# A nanobody surface for a sporulation sigma factor-processing peptidase

An exposed tyrosine marks the target site, on a helix between a lysine and a leucine, just before a short glycine-containing loop. Acidic residues lie on a neighboring helix, so the site mixes greasy, aromatic and charged features. The target is a sporulation sigma factor-processing peptidase from Bacillus, perhaps only one domain of it. The binder is a nanobody, a single antibody domain that makes its contacts mostly through three loops, CDR1 to CDR3. No structure or binding outcome below was measured; all are computed predictions.

Target sequence: MGTSIYCNSAIGELLQNARECCDNVQLKTKKGLSKYLGITHERLTRIESGLSKPEFELAMDWCHATGAKLNQEAIKHVYGVGLPPTDPRLTQDVNLQLMNYIKQAEEGIAAAKEIMNLQVTTRSWKHDEK

Starting nanobody sequence: QVQLVESGGGLVQPGGRLRLSCAASGFDSTIISMQWYRQSPGTERELVAAINLRTNRTDYGDSVKGRFTISRDNAKTTVYLEMNSLKPEDTATYYCSAFNVSGEYWGRGTQVTVSS

Numbering is sequential along each chain as shown, not an antibody scheme. The tyrosine is the target's Tyr36, the loop runs through Gly38, Ile39 and Thr40, and the acidic residues include Asp61. Each variant is compared with the parent, the best design so far.

## 1. N52Q

Problem: Position 52 of the nanobody is an asparagine in CDR2. What happens when it becomes glutamine, which has the same amide on a longer side chain?

Solution: The predicted effect is strongly positive, and the variant becomes the parent. Asn52 hydrogen-bonds to the backbone of the target's Tyr36 and Leu37 and packs on Leu37. Gln52 keeps only the Tyr36 bond but packs on both Leu37 and Gly38. In CDR3, Phe99 now also packs on the target's Gln26, and the backbone of Val101 bonds to it. The longer side chain probably helps by covering more surface, though the CDR3 gains may matter as much.

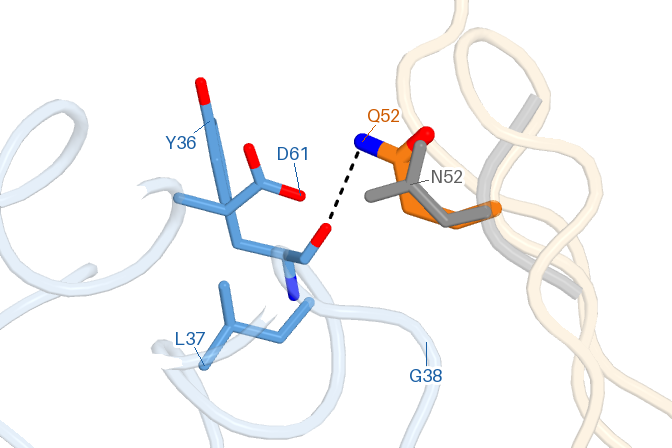
Close-up of N52Q with target residues Tyr36, Leu37, Gly38 and Asp61; the old side chain is gray, the new one orange and the target's residues blue. The close-ups each come from a single predicted structure, whose polar contacts are dashed; the text counts only contacts that most of the models share.

## 2. R57L

Problem: Arg57 also sits in CDR2. Can leucine, greasy and uncharged, take its place?

Solution: The variant is far less likely to bind, by the model, so the parent stays. Arg57 forms a salt bridge with the target's Asp61, hydrogen-bonds to the backbone of Leu37 and packs on Leu58. With Leu57 the model finds no placement it trusts, so no new contacts can be read. A likely reason is that leucine can offer neither the charge nor the hydrogen bond.

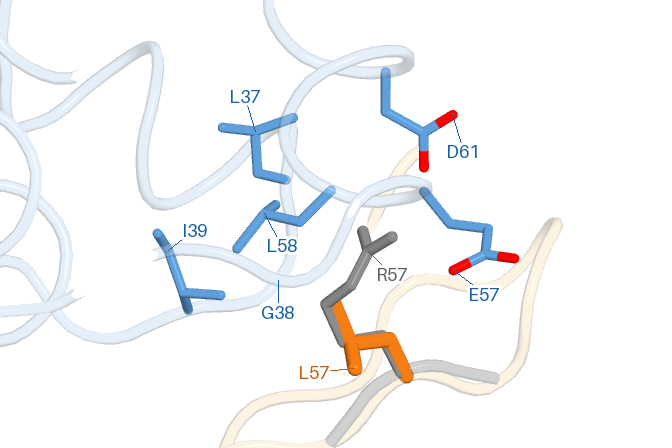
Close-up of R57L, laid onto the earlier design's pose, with target residues Leu37, Gly38, Ile39, Glu57, Leu58 and Asp61.

## 3. R57S

Problem: Serine is polar but short and neutral. Does it serve better than leucine at position 57?

Solution: No; the change is computed to be highly unfavorable and is dropped. The parent's arginine bonds to Leu37, packs on Leu58 and pairs with Asp61, all on the target. No dependable pose emerges for the serine variant. Serine is probably too short, and it lacks the charge to pair with Asp61.

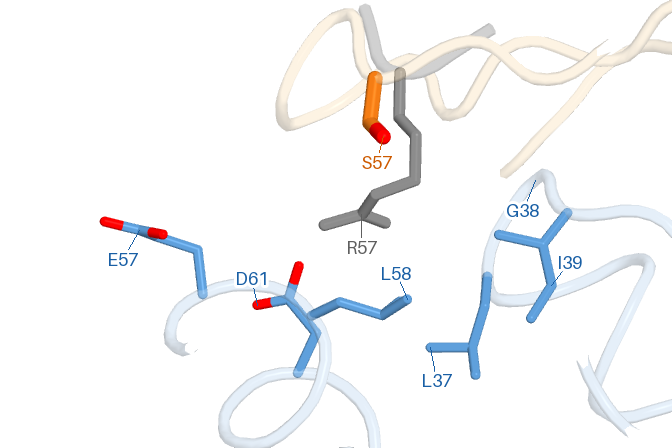
Close-up of R57S with target residues Leu37, Gly38, Ile39, Glu57, Leu58 and Asp61.

## 4. S33G

Problem: Ser33 lies in CDR1. What does replacing it with glycine, which has no side chain, do?

Solution: This variant is predicted to impair binding severely, and the parent is kept. Ser33's side chain hydrogen-bonds to the backbone of the target's Lys35. Glycine cannot make that bond, which plausibly accounts for the loss, although the model gives no reliable pose in which to check it.

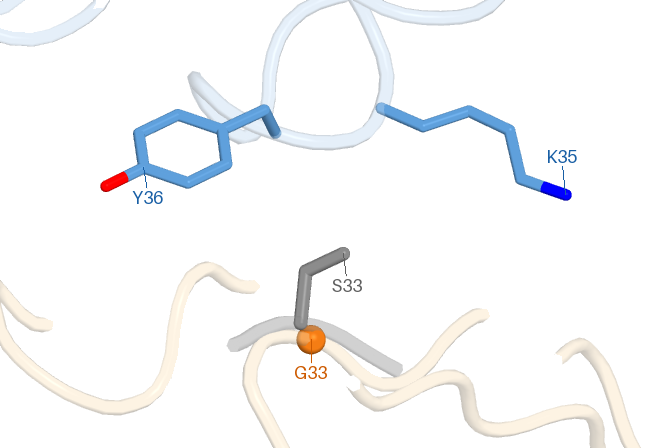
Close-up of S33G with target residues Lys35 and Tyr36.

## 5. E104R

Problem: Glu104, in CDR3, is acidic. What if its charge is reversed with arginine?

Solution: The predicted effect is strongly negative; the parent does not change. Glu104 packs on the target's Lys35 and forms a salt bridge with it. Arginine would bring a positive charge toward a positive lysine, so repulsion is the likely cause. The model commits to no binding pose for this variant.

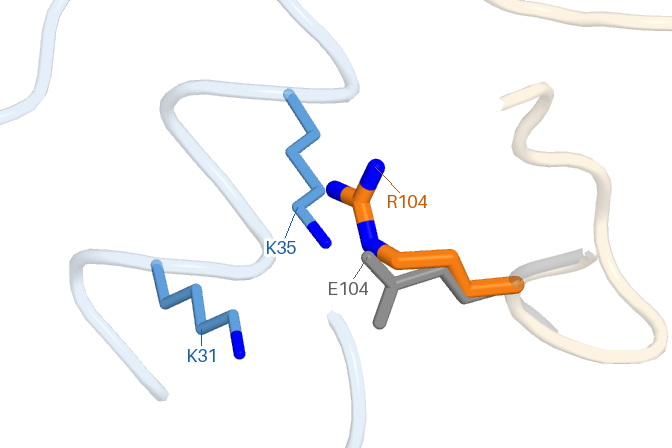
Close-up of E104R, laid onto the earlier design's pose, with target residues Lys31 and Lys35.

## 6. R57K

Problem: Lysine keeps the positive charge at position 57. Is that enough?

Solution: By the model, it is not: the variant is far less likely to bind and is set aside. Arg57 combines a salt bridge to the target's Asp61 with a hydrogen bond to the backbone of Leu37 and packing on Leu58. The lysine variant yields no trustworthy pose. Charge alone therefore seems insufficient, perhaps because arginine's larger, flatter charged group can serve several partners at once.

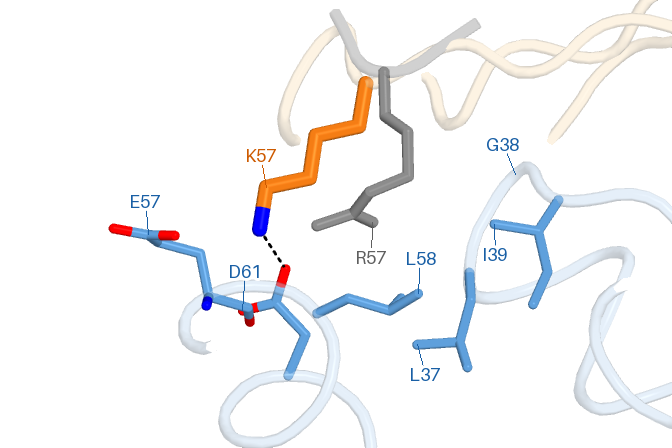
Close-up of R57K with target residues Leu37, Gly38, Ile39, Glu57, Leu58 and Asp61.

## 7. D59E

Problem: Asp59 is in CDR2. Glutamate carries the same charge on a side chain one carbon longer. Does the extra length matter?

Solution: It appears to matter a great deal, since the change is computed to be highly unfavorable and the parent stands. Asp59 packs on the target's Ile39 and Thr40 and hydrogen-bonds to Thr40, at both its backbone and its side chain. For Glu59 the prediction offers no pose worth reading. With charge unchanged, the added length is the natural suspect.

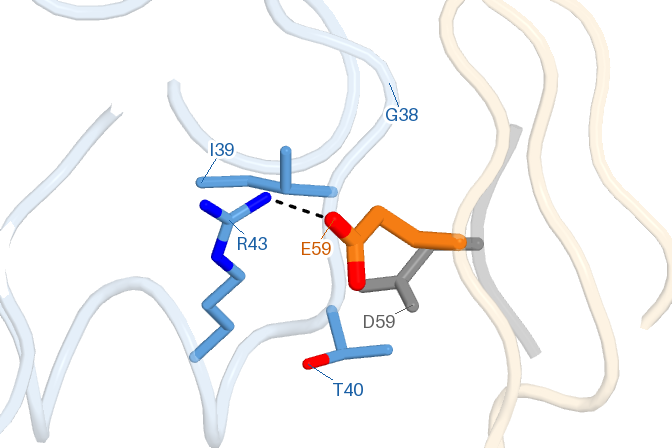
Close-up of D59E with target residues Gly38, Ile39, Thr40 and Arg43.

## 8. V101L

Problem: Val101 sits in CDR3. What does the slightly larger, equally greasy leucine do there?

Solution: The variant is more likely to bind, by the model, and replaces the parent. Both residues bond through their own backbone to the target's Gln26. What Leu101 adds is packing on Tyr36, which suits a larger hydrophobic side chain beside an aromatic ring and probably explains the gain.

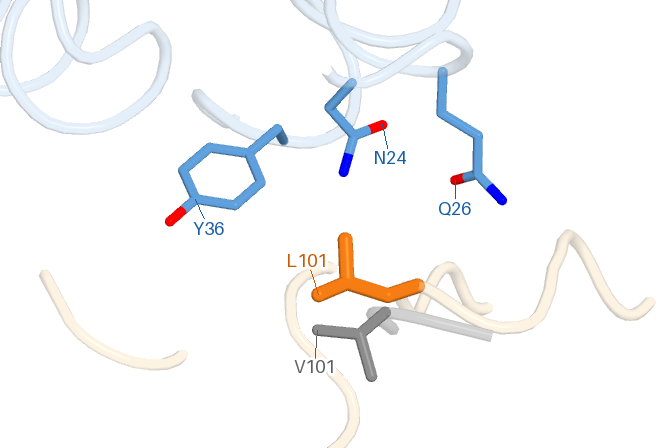
Close-up of V101L with target residues Asn24, Gln26 and Tyr36.

## 9. T58D

Problem: Thr58 is a CDR2 residue between Arg57 and Asp59. Does an acidic aspartate improve on it?

Solution: The predicted effect is close to neutral, so the parent is retained. Thr58 only grazes the target's Gly38; Asp58 grazes Gly38 and Arg43. A negative charge near an arginine might be expected to help, but the contact is probably too slight to count.

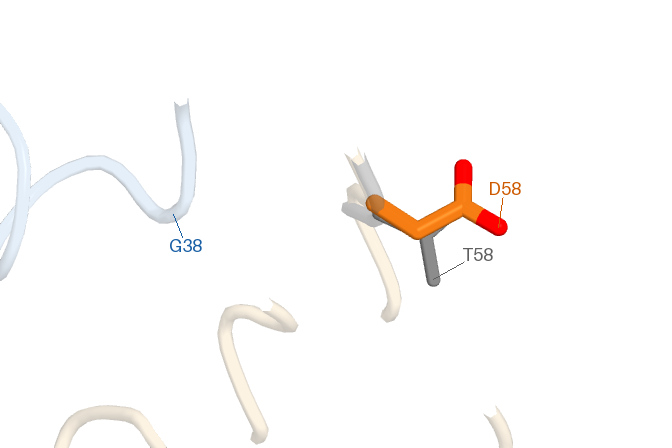
Close-up of T58D with target residue Gly38.

## 10. F99S

Problem: Phe99 is an aromatic residue in CDR3. Can small, polar serine stand in for it?

Solution: The change is predicted to impair binding severely, and the parent remains. Phe99 packs on three target residues: Gln26, Lys35 and Tyr36. Serine lacks the bulk and the aromatic ring to cover them, which is the likely reason. The variant has no pose the model can support.

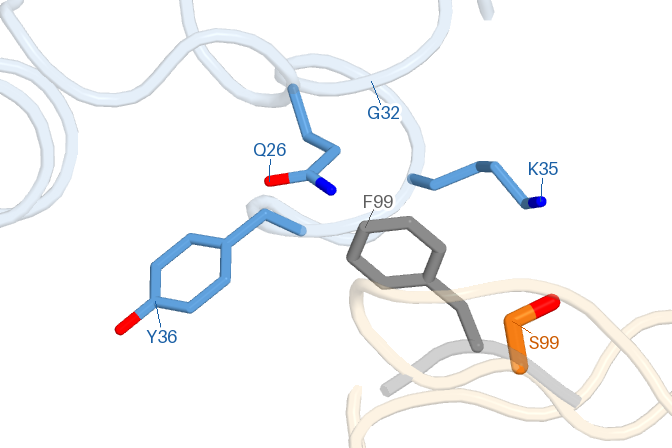
Close-up of F99S with target residues Gln26, Gly32, Lys35 and Tyr36.

## 11. D59Y

Problem: Position 59 could hold a large aromatic residue instead of aspartate. How does tyrosine fare?

Solution: Binding is far less likely, by the model, and the change is not carried forward. Asp59 packs on the target's Ile39 and Thr40 and hydrogen-bonds to Thr40. Tyrosine is much bulkier and has no negative charge, so poor fit is a reasonable guess, but without a credible pose it stays a guess.

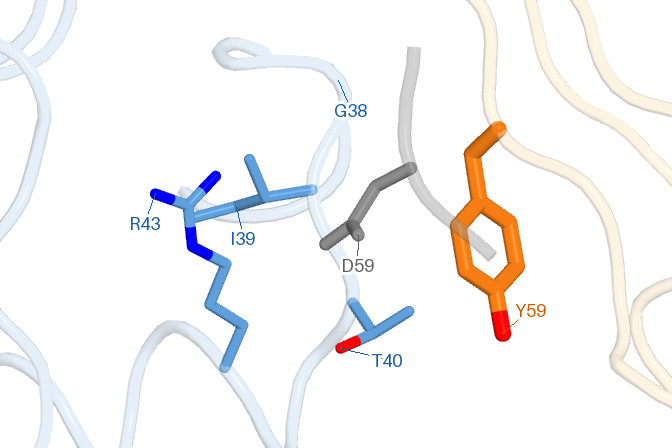
Close-up of D59Y with target residues Gly38, Ile39, Thr40 and Arg43.

## 12. A50S

Problem: Ala50 opens the CDR2 stretch. Does adding a hydroxyl, by changing it to serine, help?

Solution: The change is computed to be neither clearly favorable nor unfavorable, and the parent is kept. Alanine and serine alike pack on the target's Gly38. Serine's hydroxyl finds no hydrogen bond to the target, which fits the flat result.

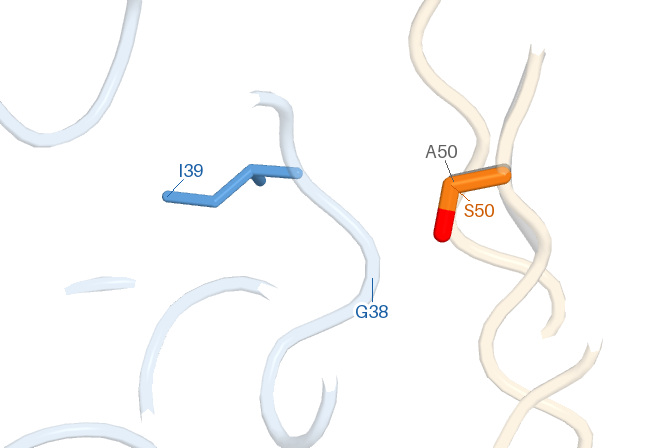
Close-up of A50S with target residues Gly38 and Ile39.

## 13. Q35N

Problem: Gln35 is in CDR1. What follows from shortening it to asparagine?

Solution: The predicted effect is negative, though not among the largest losses, and the parent holds. Gln35 makes only marginal contact with the target's Lys35, and Asn35 makes no steady contact at all. The shorter side chain may simply fall short, but so small a contact does not fully explain the result.

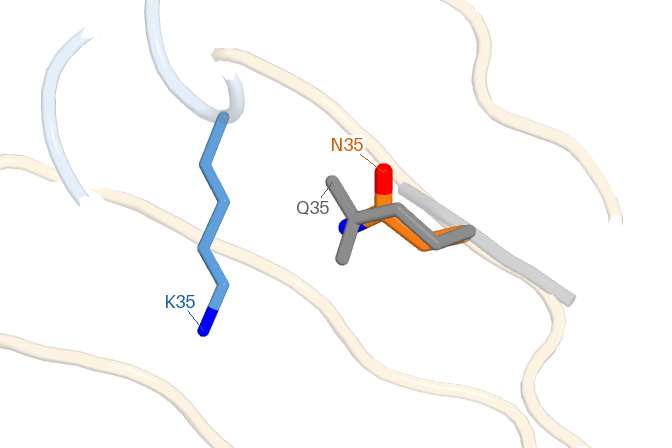
Close-up of Q35N with target residue Lys35.

## 14. T58H

Problem: Histidine is larger than threonine and has a ring. Does position 58 make use of it?

Solution: The model sees essentially no difference, so the parent continues. Like Thr58, His58 only brushes the target's Gly38. The site seems to lie at the edge of the interface, where extra size finds little to touch.

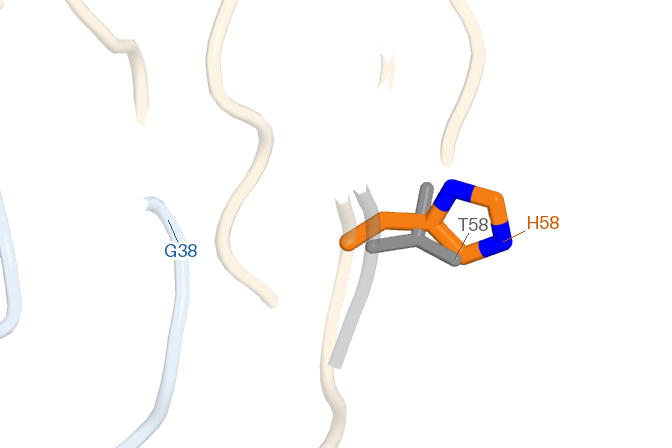
Close-up of T58H with target residue Gly38.

## 15. D59Q

Problem: Glutamine is polar but neutral, and longer than aspartate. Can it replace Asp59?

Solution: It is predicted to impair binding severely, leaving the parent in place. The aspartate packs on the target's Ile39 and Thr40 and hydrogen-bonds to Thr40; the glutamine variant gives no pose to rely on. Being polar is evidently not enough in this model. Glutamine, glutamate and tyrosine are all larger than aspartate, so limited space is an inference that fits all three.

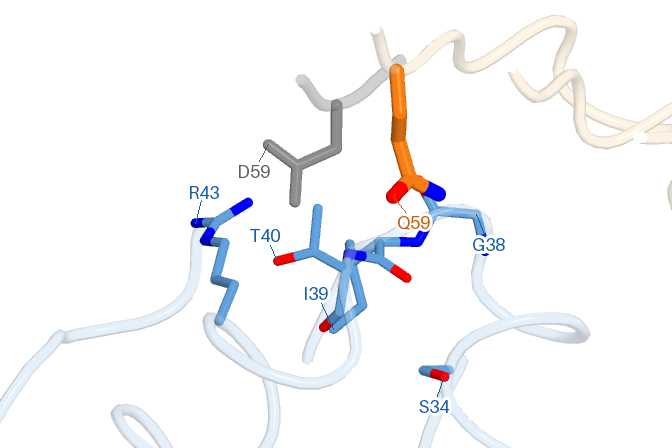
Close-up of D59Q with target residues Ser34, Gly38, Ile39, Thr40 and Arg43.

## 16. A50N

Problem: Asparagine brings an amide to position 50. Does it do more than alanine?

Solution: The predicted effect is positive, and this variant becomes the parent. Ala50 only packs on the target's Gly38. Asn50 keeps that packing and adds side-chain hydrogen bonds to the backbone of Ser34 and Ile39. Those bonds probably outweigh a loss elsewhere, where Glu104 stops packing on Lys35 but keeps its salt bridge.

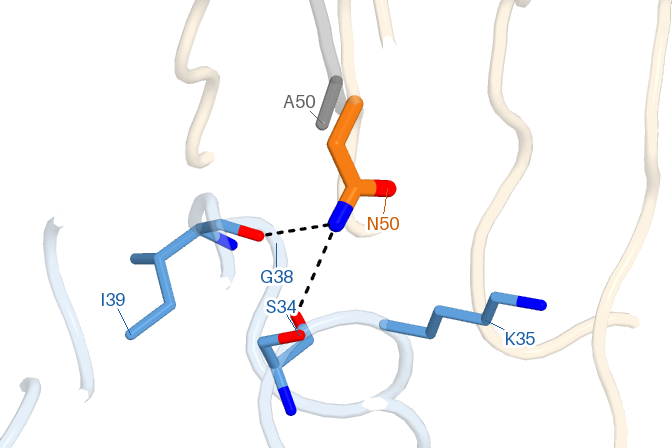
Close-up of A50N with target residues Ser34, Lys35, Gly38 and Ile39.

## 17. I32L

Problem: Ile32 is in CDR1. Leucine has the same atoms, branched differently. Is the swap harmless?

Solution: Far from it: the variant is much less likely to bind, by the model, and the parent stays. Either residue packs on the target's Tyr36, so the direct contact does not explain the drop. Elsewhere, Leu101 loses its bond to Gln26 and its packing on Tyr36, and Gln52 no longer packs on Gly38. Other contacts appear, including a hydrogen bond from Gln52 to Asp61. The altered side-chain shape may shift the pose, but the cause remains uncertain.

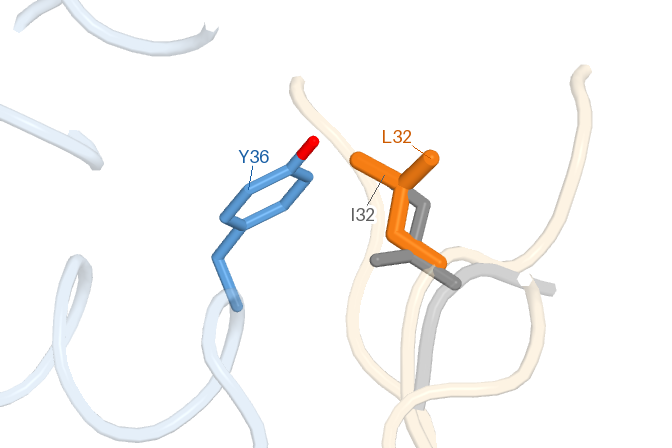
Close-up of I32L with target residue Tyr36.

## 18. R57T

Problem: Threonine is small and polar, with a methyl group. Does it suit position 57?

Solution: The change is computed to be highly unfavorable, and the parent is unchanged. Arg57's salt bridge to the target's Asp61, its bond to Leu37 and its packing on Leu58 all disappear. Thr57 merely skims Leu37, Gly38 and Ile39. A new backbone-to-backbone hydrogen bond between Asp59 and Gly38 does not make up for this, probably because threonine is too short and uncharged.

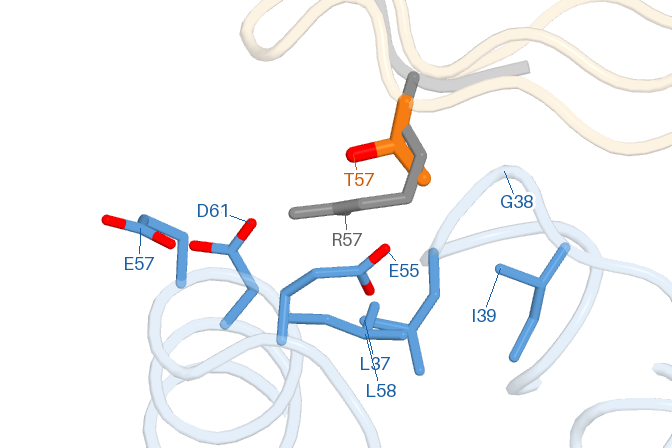
Close-up of R57T with target residues Leu37, Gly38, Ile39, Glu55, Glu57, Leu58 and Asp61.

## The best design and what the target wants

The best design carries N52Q, V101L and A50N, and is predicted to bind far better than the starting nanobody.

Final nanobody sequence: QVQLVESGGGLVQPGGRLRLSCAASGFDSTIISMQWYRQSPGTERELVANIQLRTNRTDYGDSVKGRFTISRDNAKTTVYLEMNSLKPEDTATYYCSAFNLSGEYWGRGTQVTVSS

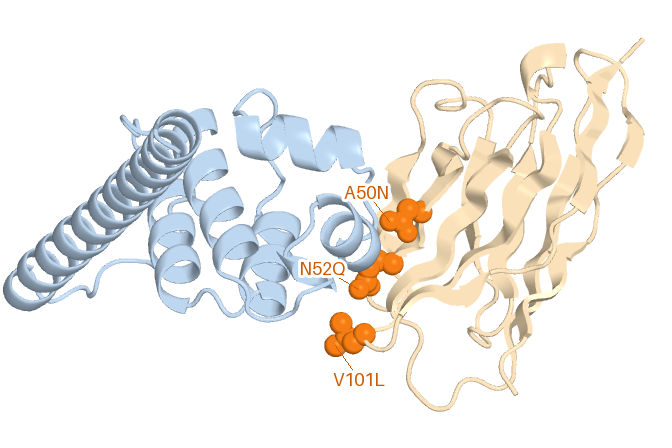
The whole final complex, with the target pale blue, the binder pale orange and the side chains that differ from the start shown as orange spheres.

The predictions favor a binder that grips Tyr36 and its neighbors with greasy side chains while meeting the surrounding charges and backbone precisely. In CDR3, position 99 calls for a large aromatic residue, and position 101 prefers leucine to valine. Position 104 needs an acid opposite Lys35; a positive charge there should be avoided.

In CDR2, position 57 wants arginine specifically, since leucine, serine, threonine and even lysine all fare far worse. Position 59 wants the compact acid aspartate; every replacement tried is larger, and each is predicted to be badly harmful. Position 52 favors glutamine over asparagine. Position 50 rewards asparagine, which reaches the target's backbone, whereas serine does no better than alanine. Position 58 tolerates change but offers little.

In CDR1, the predictions favor keeping Ser33 for its hydrogen bond, Ile32 for reasons the contacts leave unclear, and Gln35 over the shorter asparagine. One blemish remains untested: the binder's framework Lys65 lies close to the target's Arg46, and like charges repel.